# Minibinder substitutions at the surface of a pterin synthase

The target is 6-carboxy-5,6,7,8-tetrahydropterin synthase from Candidatus Hadarchaeia.

Target sequence: MLIEFTKGLGFSASHFIIGHKKCEHLHGHNWRVGVTVEGEPDERGLVVDFFDLESFLKSLCDSYDHRLLLPENNSSLKRLLEGESTRISVHGREFEFPSEDVVWLPVVNTTVEEFARVIADEMLRNLLPYPNVRRITVWVEESPGQSATEKRQVKA

Starting binder: GSYEEYKREQLEEARKILDKVLKDEPGLFTKAEMELKDDRVATVLLRSEGKDGGIRYYAFALDLDDKKAIKKLRRFFSRIRREEQ

All structures and binding effects described here are computed rather than measured.

## The binder's third strand and second helix

Q: Does G54K+A61L strengthen binding to the target?

A: Yes, predicted binding is far stronger, and this design becomes the baseline. The starting binder has no reliable placement on the target. Now its Leu61 rests against target His66, Arg67, Leu68 and Asp101, with a backbone hydrogen bond to Asp101, while its Lys54 finds no steady partner. Leucine plausibly fills space that alanine cannot, though the substitutions are not tested separately.

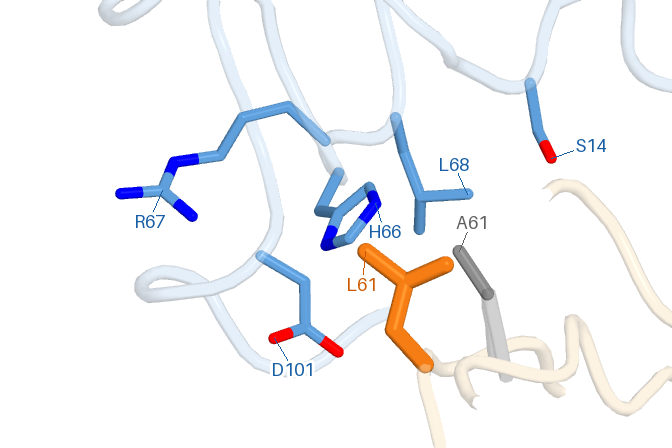
A61L, with the old side chain gray, the new one orange, and target residues including His66, Arg67, Leu68 and Asp101 blue. Each close-up shows one of several predicted models, with close polar atoms joined by dashes; the discussion ignores those that don't recur across predictions.

Q: Which word fits the binding of L45N+F76I+I80N: stronger or weaker?

A: Weaker, by a wide predicted margin. In the baseline, binder Phe76 lies against target Glu96, Phe97 and Pro98, while binder Leu45 and Ile80 offer little contact. The variant has no convincing pose. Losing the ring may matter, and replacing hydrophobic residues with asparagines may also unsettle the fold.

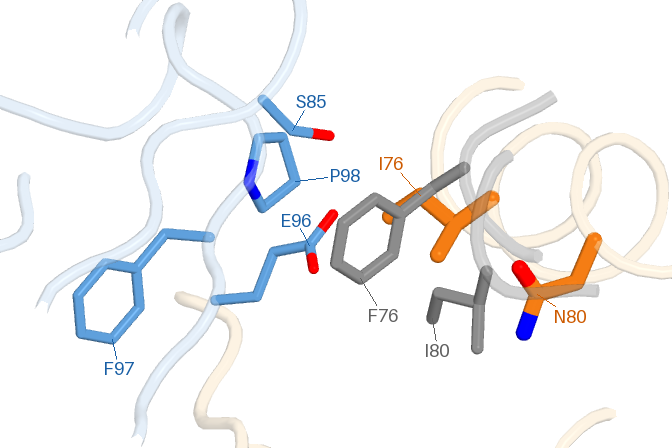
F76I and I80N, overlaid on the baseline pose, with target Glu96, Phe97 and Pro98.

Q: E25F+Y58S+E83R: good idea or bad idea for binding?

A: Good idea; predicted affinity rises, and this is the new baseline. Binder Glu83 pairs with target Arg87 but sits near the negative Glu96. Arg83 reverses that arrangement, forming a salt bridge to Glu96 and lying against Arg87 despite their shared charge. Binder Ser58 only grazes Glu96 where tyrosine makes fuller contact, binder Ile80 now reaches it, and binder Phe25 has no steady partner. No single substitution can claim the gain.

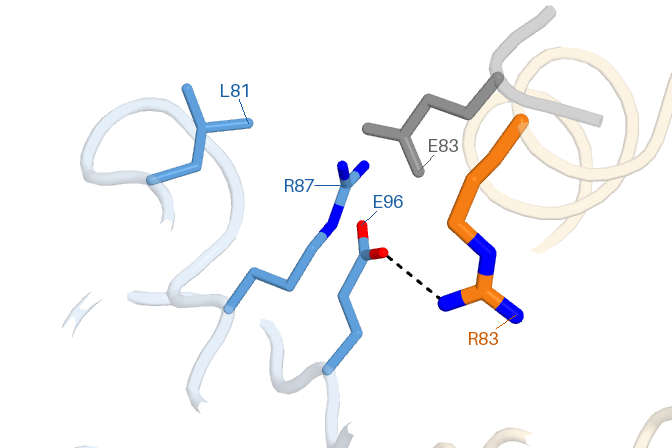
E83R with target Leu81, Arg87 and Glu96.

Q: Does F76H strengthen binding?

A: No, modelled binding gets weaker. Histidine still meets target Glu96, Phe97 and Pro98, and binder Ser58 even gains a hydrogen bond to the Glu96 backbone. The contacts alone do not explain the drop; this patch probably prefers a larger, less polar ring.

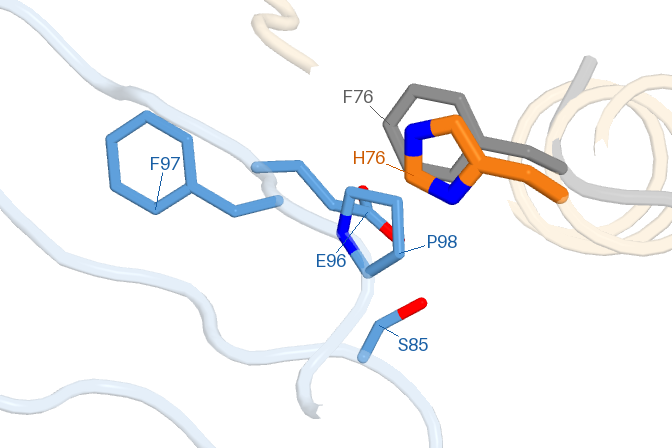
F76H with target Glu96, Phe97 and Pro98.

## Across the binder's sheet and helix

Q: Stronger or weaker for E33D+E35P+L61F?

A: Much weaker, the prediction says. Binder Pro35 gives up glutamate's contact with target His27 and its hydrogen bond to the Gly28 backbone, and proline generally suits strands poorly. Binder Phe61 keeps leucine's neighbours and adds target Ser14, but loses the hydrogen bond to Asp101. Either substitution could be costly. Binder position 33 has no steady contact before or after.

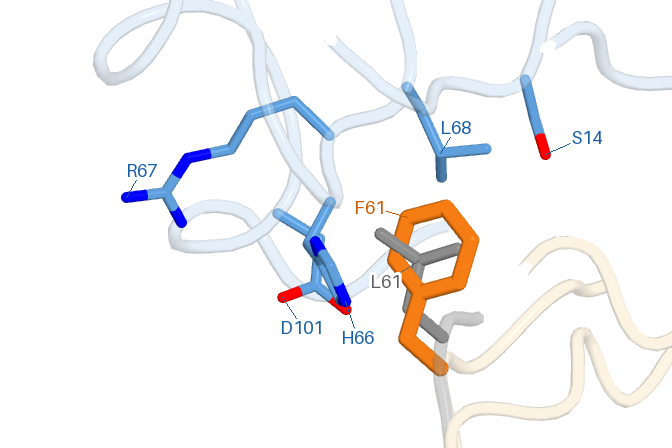
L61F with target Ser14, His66, Arg67, Leu68 and Asp101.

Q: Is L45K+R79Q a good idea or a bad one?

A: A bad one; computed binding drops. Binder Lys45 gains a hydrogen bond to the backbone of target Leu26. Binder Gln79 hydrogen-bonds to target Glu84 and Ser85 but cannot keep arginine's salt bridge with Glu84, and binder Ile80 leaves target Glu96. The helix's losses may outweigh the strand's gain.

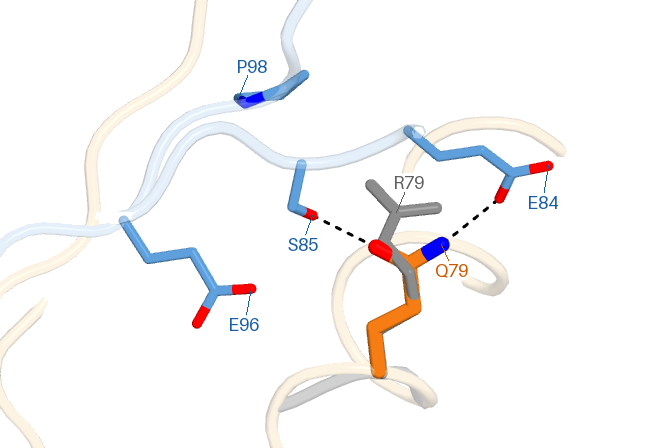
R79Q with target Glu84, Ser85 and Glu96.

Q: Does Y57S+R83V tighten the binder's hold?

A: No, predicted binding is far weaker. Baseline Tyr57 leans on target Arg93 and Phe95 while its backbone pairs with Glu94 and Glu96, as adjacent strands do in a sheet. Serine removes the ring, and valine removes the charge that links binder Arg83 to Glu96. Together they leave no dependable pose.

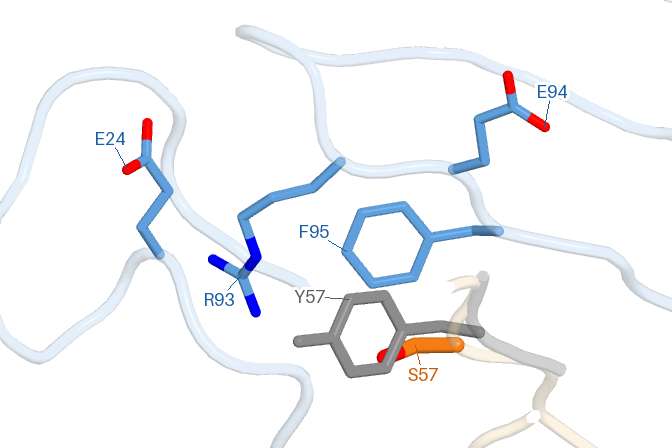
Y57S with target Arg93, Glu94 and Phe95.

Q: Pick the word for F76R's binding: stronger or weaker?

A: Weaker, and greatly so in the model. Arginine forms a salt bridge with target Glu96 and still touches Pro98, but loses Phe97. Binder Lys72 also loses its bridge to target Glu100, and binder Arg56 and Arg79 lose packing. A new charge pair seems poor compensation for an aromatic face.

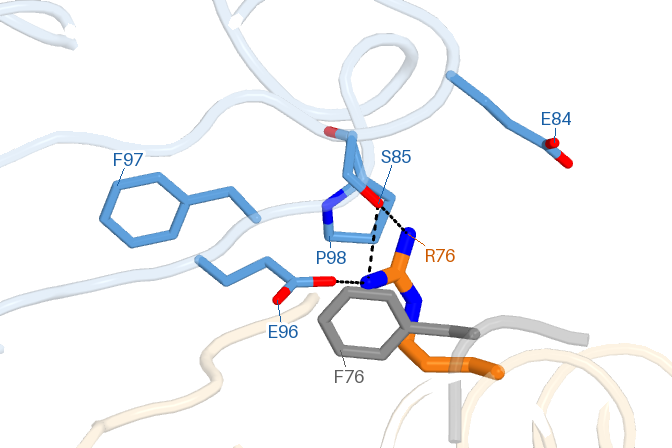
F76R with target Glu84, Glu96, Phe97 and Pro98.

Q: How about S58Y+F76R: good idea or bad?

A: Bad idea; expected binding drops. Binder Arg76 again bridges to target Glu96 and misses Phe97, while the restored binder Tyr58 settles against Glu96. The setback is smaller than with F76R alone, suggesting that tyrosine's extra surface partly cushions it.

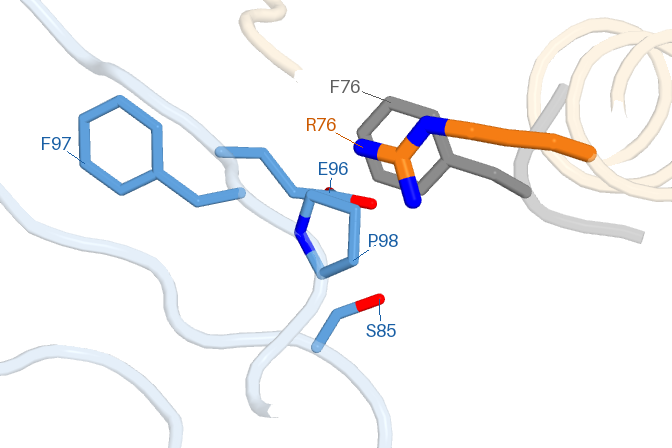
F76R with target Ser85, Glu96, Phe97 and Pro98.

## Around the paired strands

Q: Does E35Y+Y57R+A59V strengthen binding?

A: No, computed binding gets much weaker. The backbone pairing survives, but binder Arg57 puts a positive charge beside target Arg93, and binder Tyr35 loses glutamate's contacts with target His27 and Gly28. Binder Val59 reaches target Leu26, while binder Leu61 slips off target His66. Repulsion, lost contacts and added bulk are all possible causes.

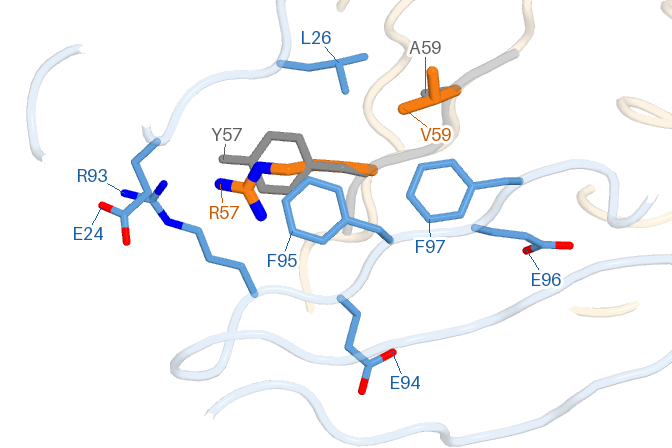
Y57R and A59V with target Leu26, Arg93, Phe95 and Phe97.

Q: Is binding stronger or weaker with E33D+Y57E+L61F?

A: Far weaker, by prediction. Binder Glu57 forms a salt bridge with target Arg93, so matching that charge is not enough here. Binder Phe61 again lacks the hydrogen bond to target Asp101, and binder Thr43 loses target Ser14 and Leu26. Both designs containing E33D+L61F fare very poorly, which casts suspicion on the bulky ring without isolating it.

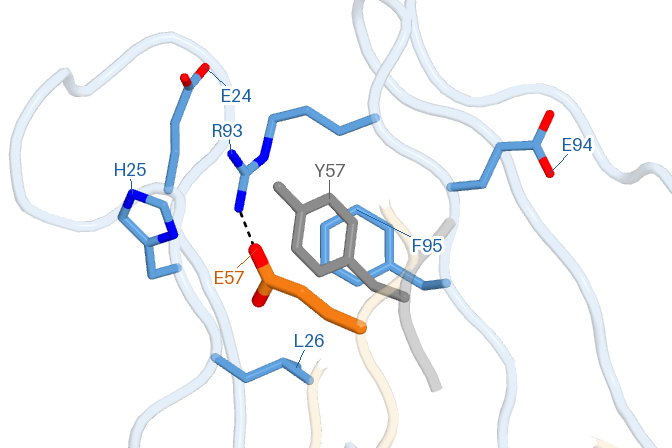
Y57E with target His25, Arg93 and Phe95.

Q: E33L+T43Y+I80E: good or bad for binding?

A: Bad; predicted binding falls sharply, and the binder's placement becomes uncertain. Baseline Thr43 hydrogen-bonds to target Ser14 and nestles against Leu26, where tyrosine may not fit. Binder Glu80 would meanwhile bring a negative charge toward target Glu96. Their effects cannot be separated.

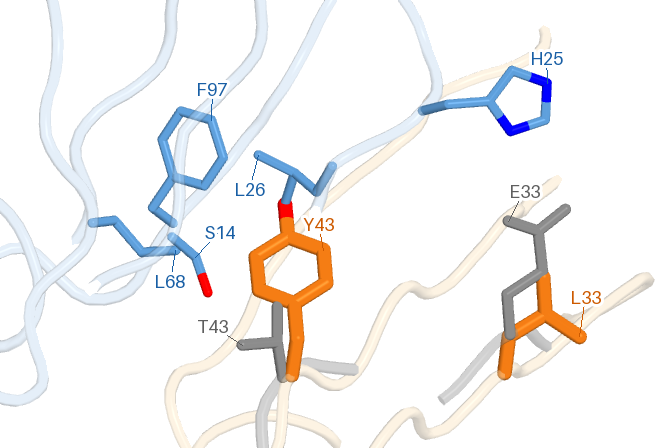
T43Y and E33L, overlaid on the baseline pose, with target Ser14, His25 and Leu26.

Q: Does R56Y+F76R improve binding?

A: No, modelled binding is far weaker. No trustworthy pose emerges. Tyrosine cannot reproduce the salt bridge from binder Arg56 to target Glu94, which may add to the harm F76R already does alone.

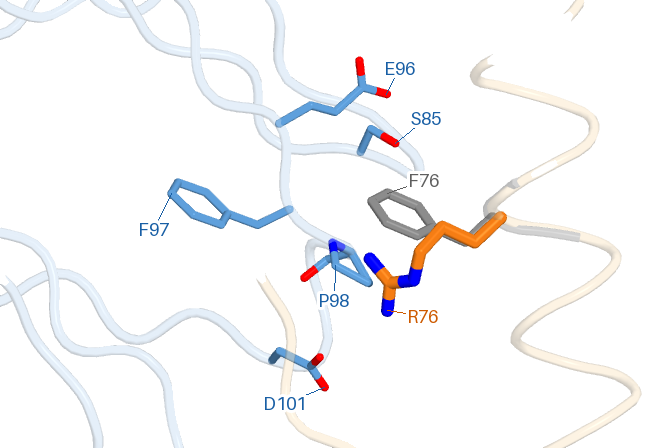
F76R, overlaid on the baseline pose, with target Glu96, Phe97 and Pro98.

Q: Which is it for K37Q+A59F: stronger or weaker?

A: Weaker, with a large predicted loss. Binder Gln37 gains hydrogen bonds to target Ser12 and Ser14, and binder Phe59 adds target Leu26 and Phe95. Yet binder Glu35, Leu61 and Ile80 each give up an interaction. A large ring in place of alanine may shift the binder's seating, though the glutamine could contribute.

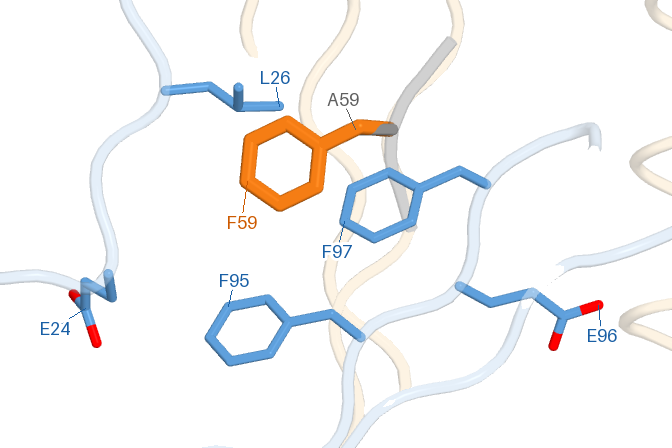
A59F with target Leu26, Phe95 and Phe97.

## The flanks: second helix and first strand

Q: Is K72M a good idea or a bad idea?

A: Neither, really. Predicted binding holds steady, and the baseline is kept. Methionine only brushes target Glu100, where lysine forms a salt bridge. That bridge seems to be worth little, perhaps because water competes for the charges.

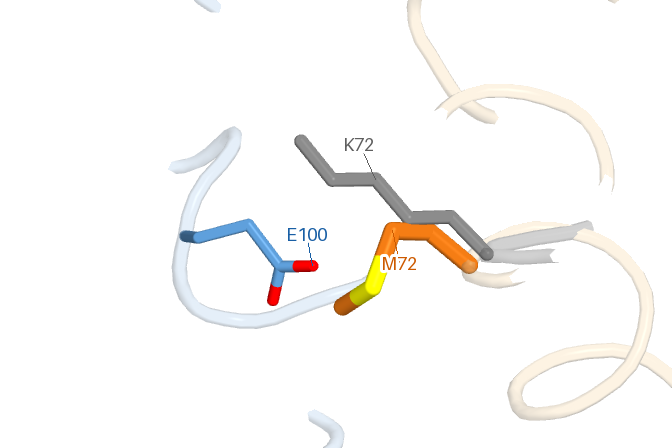
K72M with target Glu100.

Q: Does K72H strengthen binding?

A: No, computed binding stays about the same, so lysine remains. Histidine also makes only glancing contact with target Glu100, while binder Lys54 gains a salt bridge to target Glu94 and binder Arg79 a hydrogen bond to the target's Glu84 backbone. Again the Glu100 bridge looks dispensable.

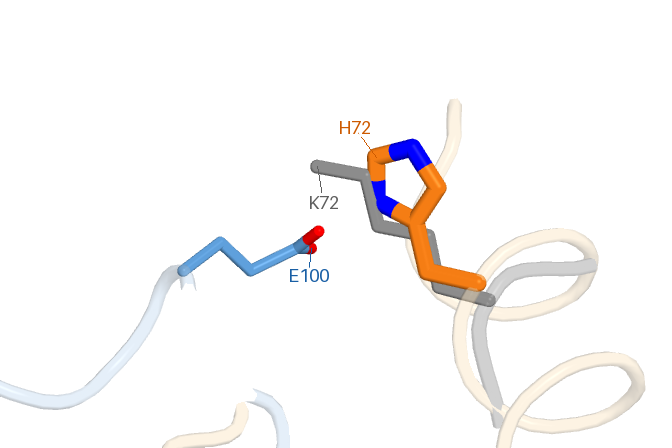
K72H with target Glu100.

Q: Pick the word for K37L: stronger or weaker?

A: Stronger, as modelled, and it becomes the baseline. Lysine touches only target Gly28; leucine fits against Ser12, Ala13, Gly28 and His66, and its backbone hydrogen-bonds to target Asn30. A branched, nonpolar side chain apparently suits this patch. Binder Lys54 also engages target Glu94, although that salt bridge appears with K72H too, without a net benefit.

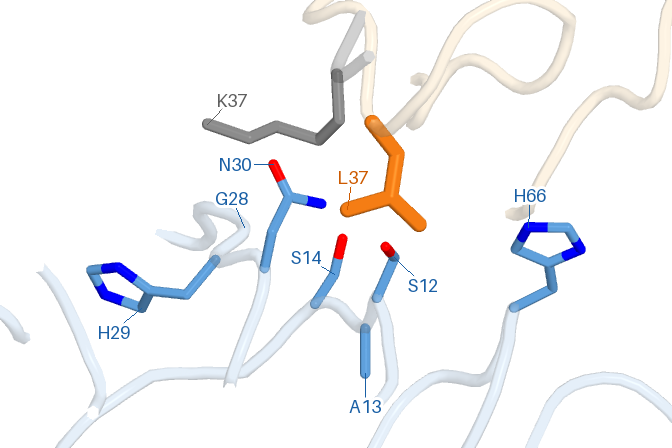
K37L with target Ser12, Ala13, Gly28, Asn30 and His66.

## The whole interface

The best design carries E25F+K37L+G54K+Y58S+A61L+E83R. It has a confidently modelled interface and is predicted to bind far better than the start.

Final binder: GSYEEYKREQLEEARKILDKVLKDFPGLFTKAEMELLDDRVATVLLRSEGKDGKIRYSAFLLDLDDKKAIKKLRRFFSRIRRREQ

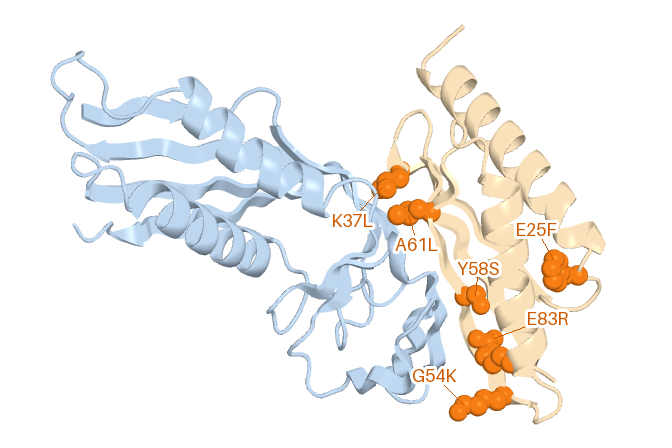
The final complex, with the target pale blue, the binder pale orange, and side chains that differ from the start as orange spheres.

The predictions favor a binder strand that pairs with the backbone of target Glu94 and Glu96, with tyrosine at binder position 57 against target Phe95 and a small alanine at 59 against target Phe97. Around it they favor hydrophobic side chains: binder Phe76 over target Glu96, Phe97 and Pro98, and binder Leu37 and Leu61 beside target His66. Single substitutions support Phe76 and Leu37; the other preferences are inferred from combined changes.

The favored polar contacts join binder Glu35 to the target's Gly28 backbone, binder Thr43 to target Ser14, and binder Arg56, Arg79 and Arg83 to target Glu94, Glu84 and Glu96, respectively. Binder position 72 tolerates losing its salt bridge.

On the binder, the predictions argue against histidine or arginine at 76 and, less directly, against extra bulk at 43, 59 or 61, serine or a charge at 57, polar residues at 80, and proline or tyrosine at 35. They tend to favor added contacts only when the rest of the interface stays seated.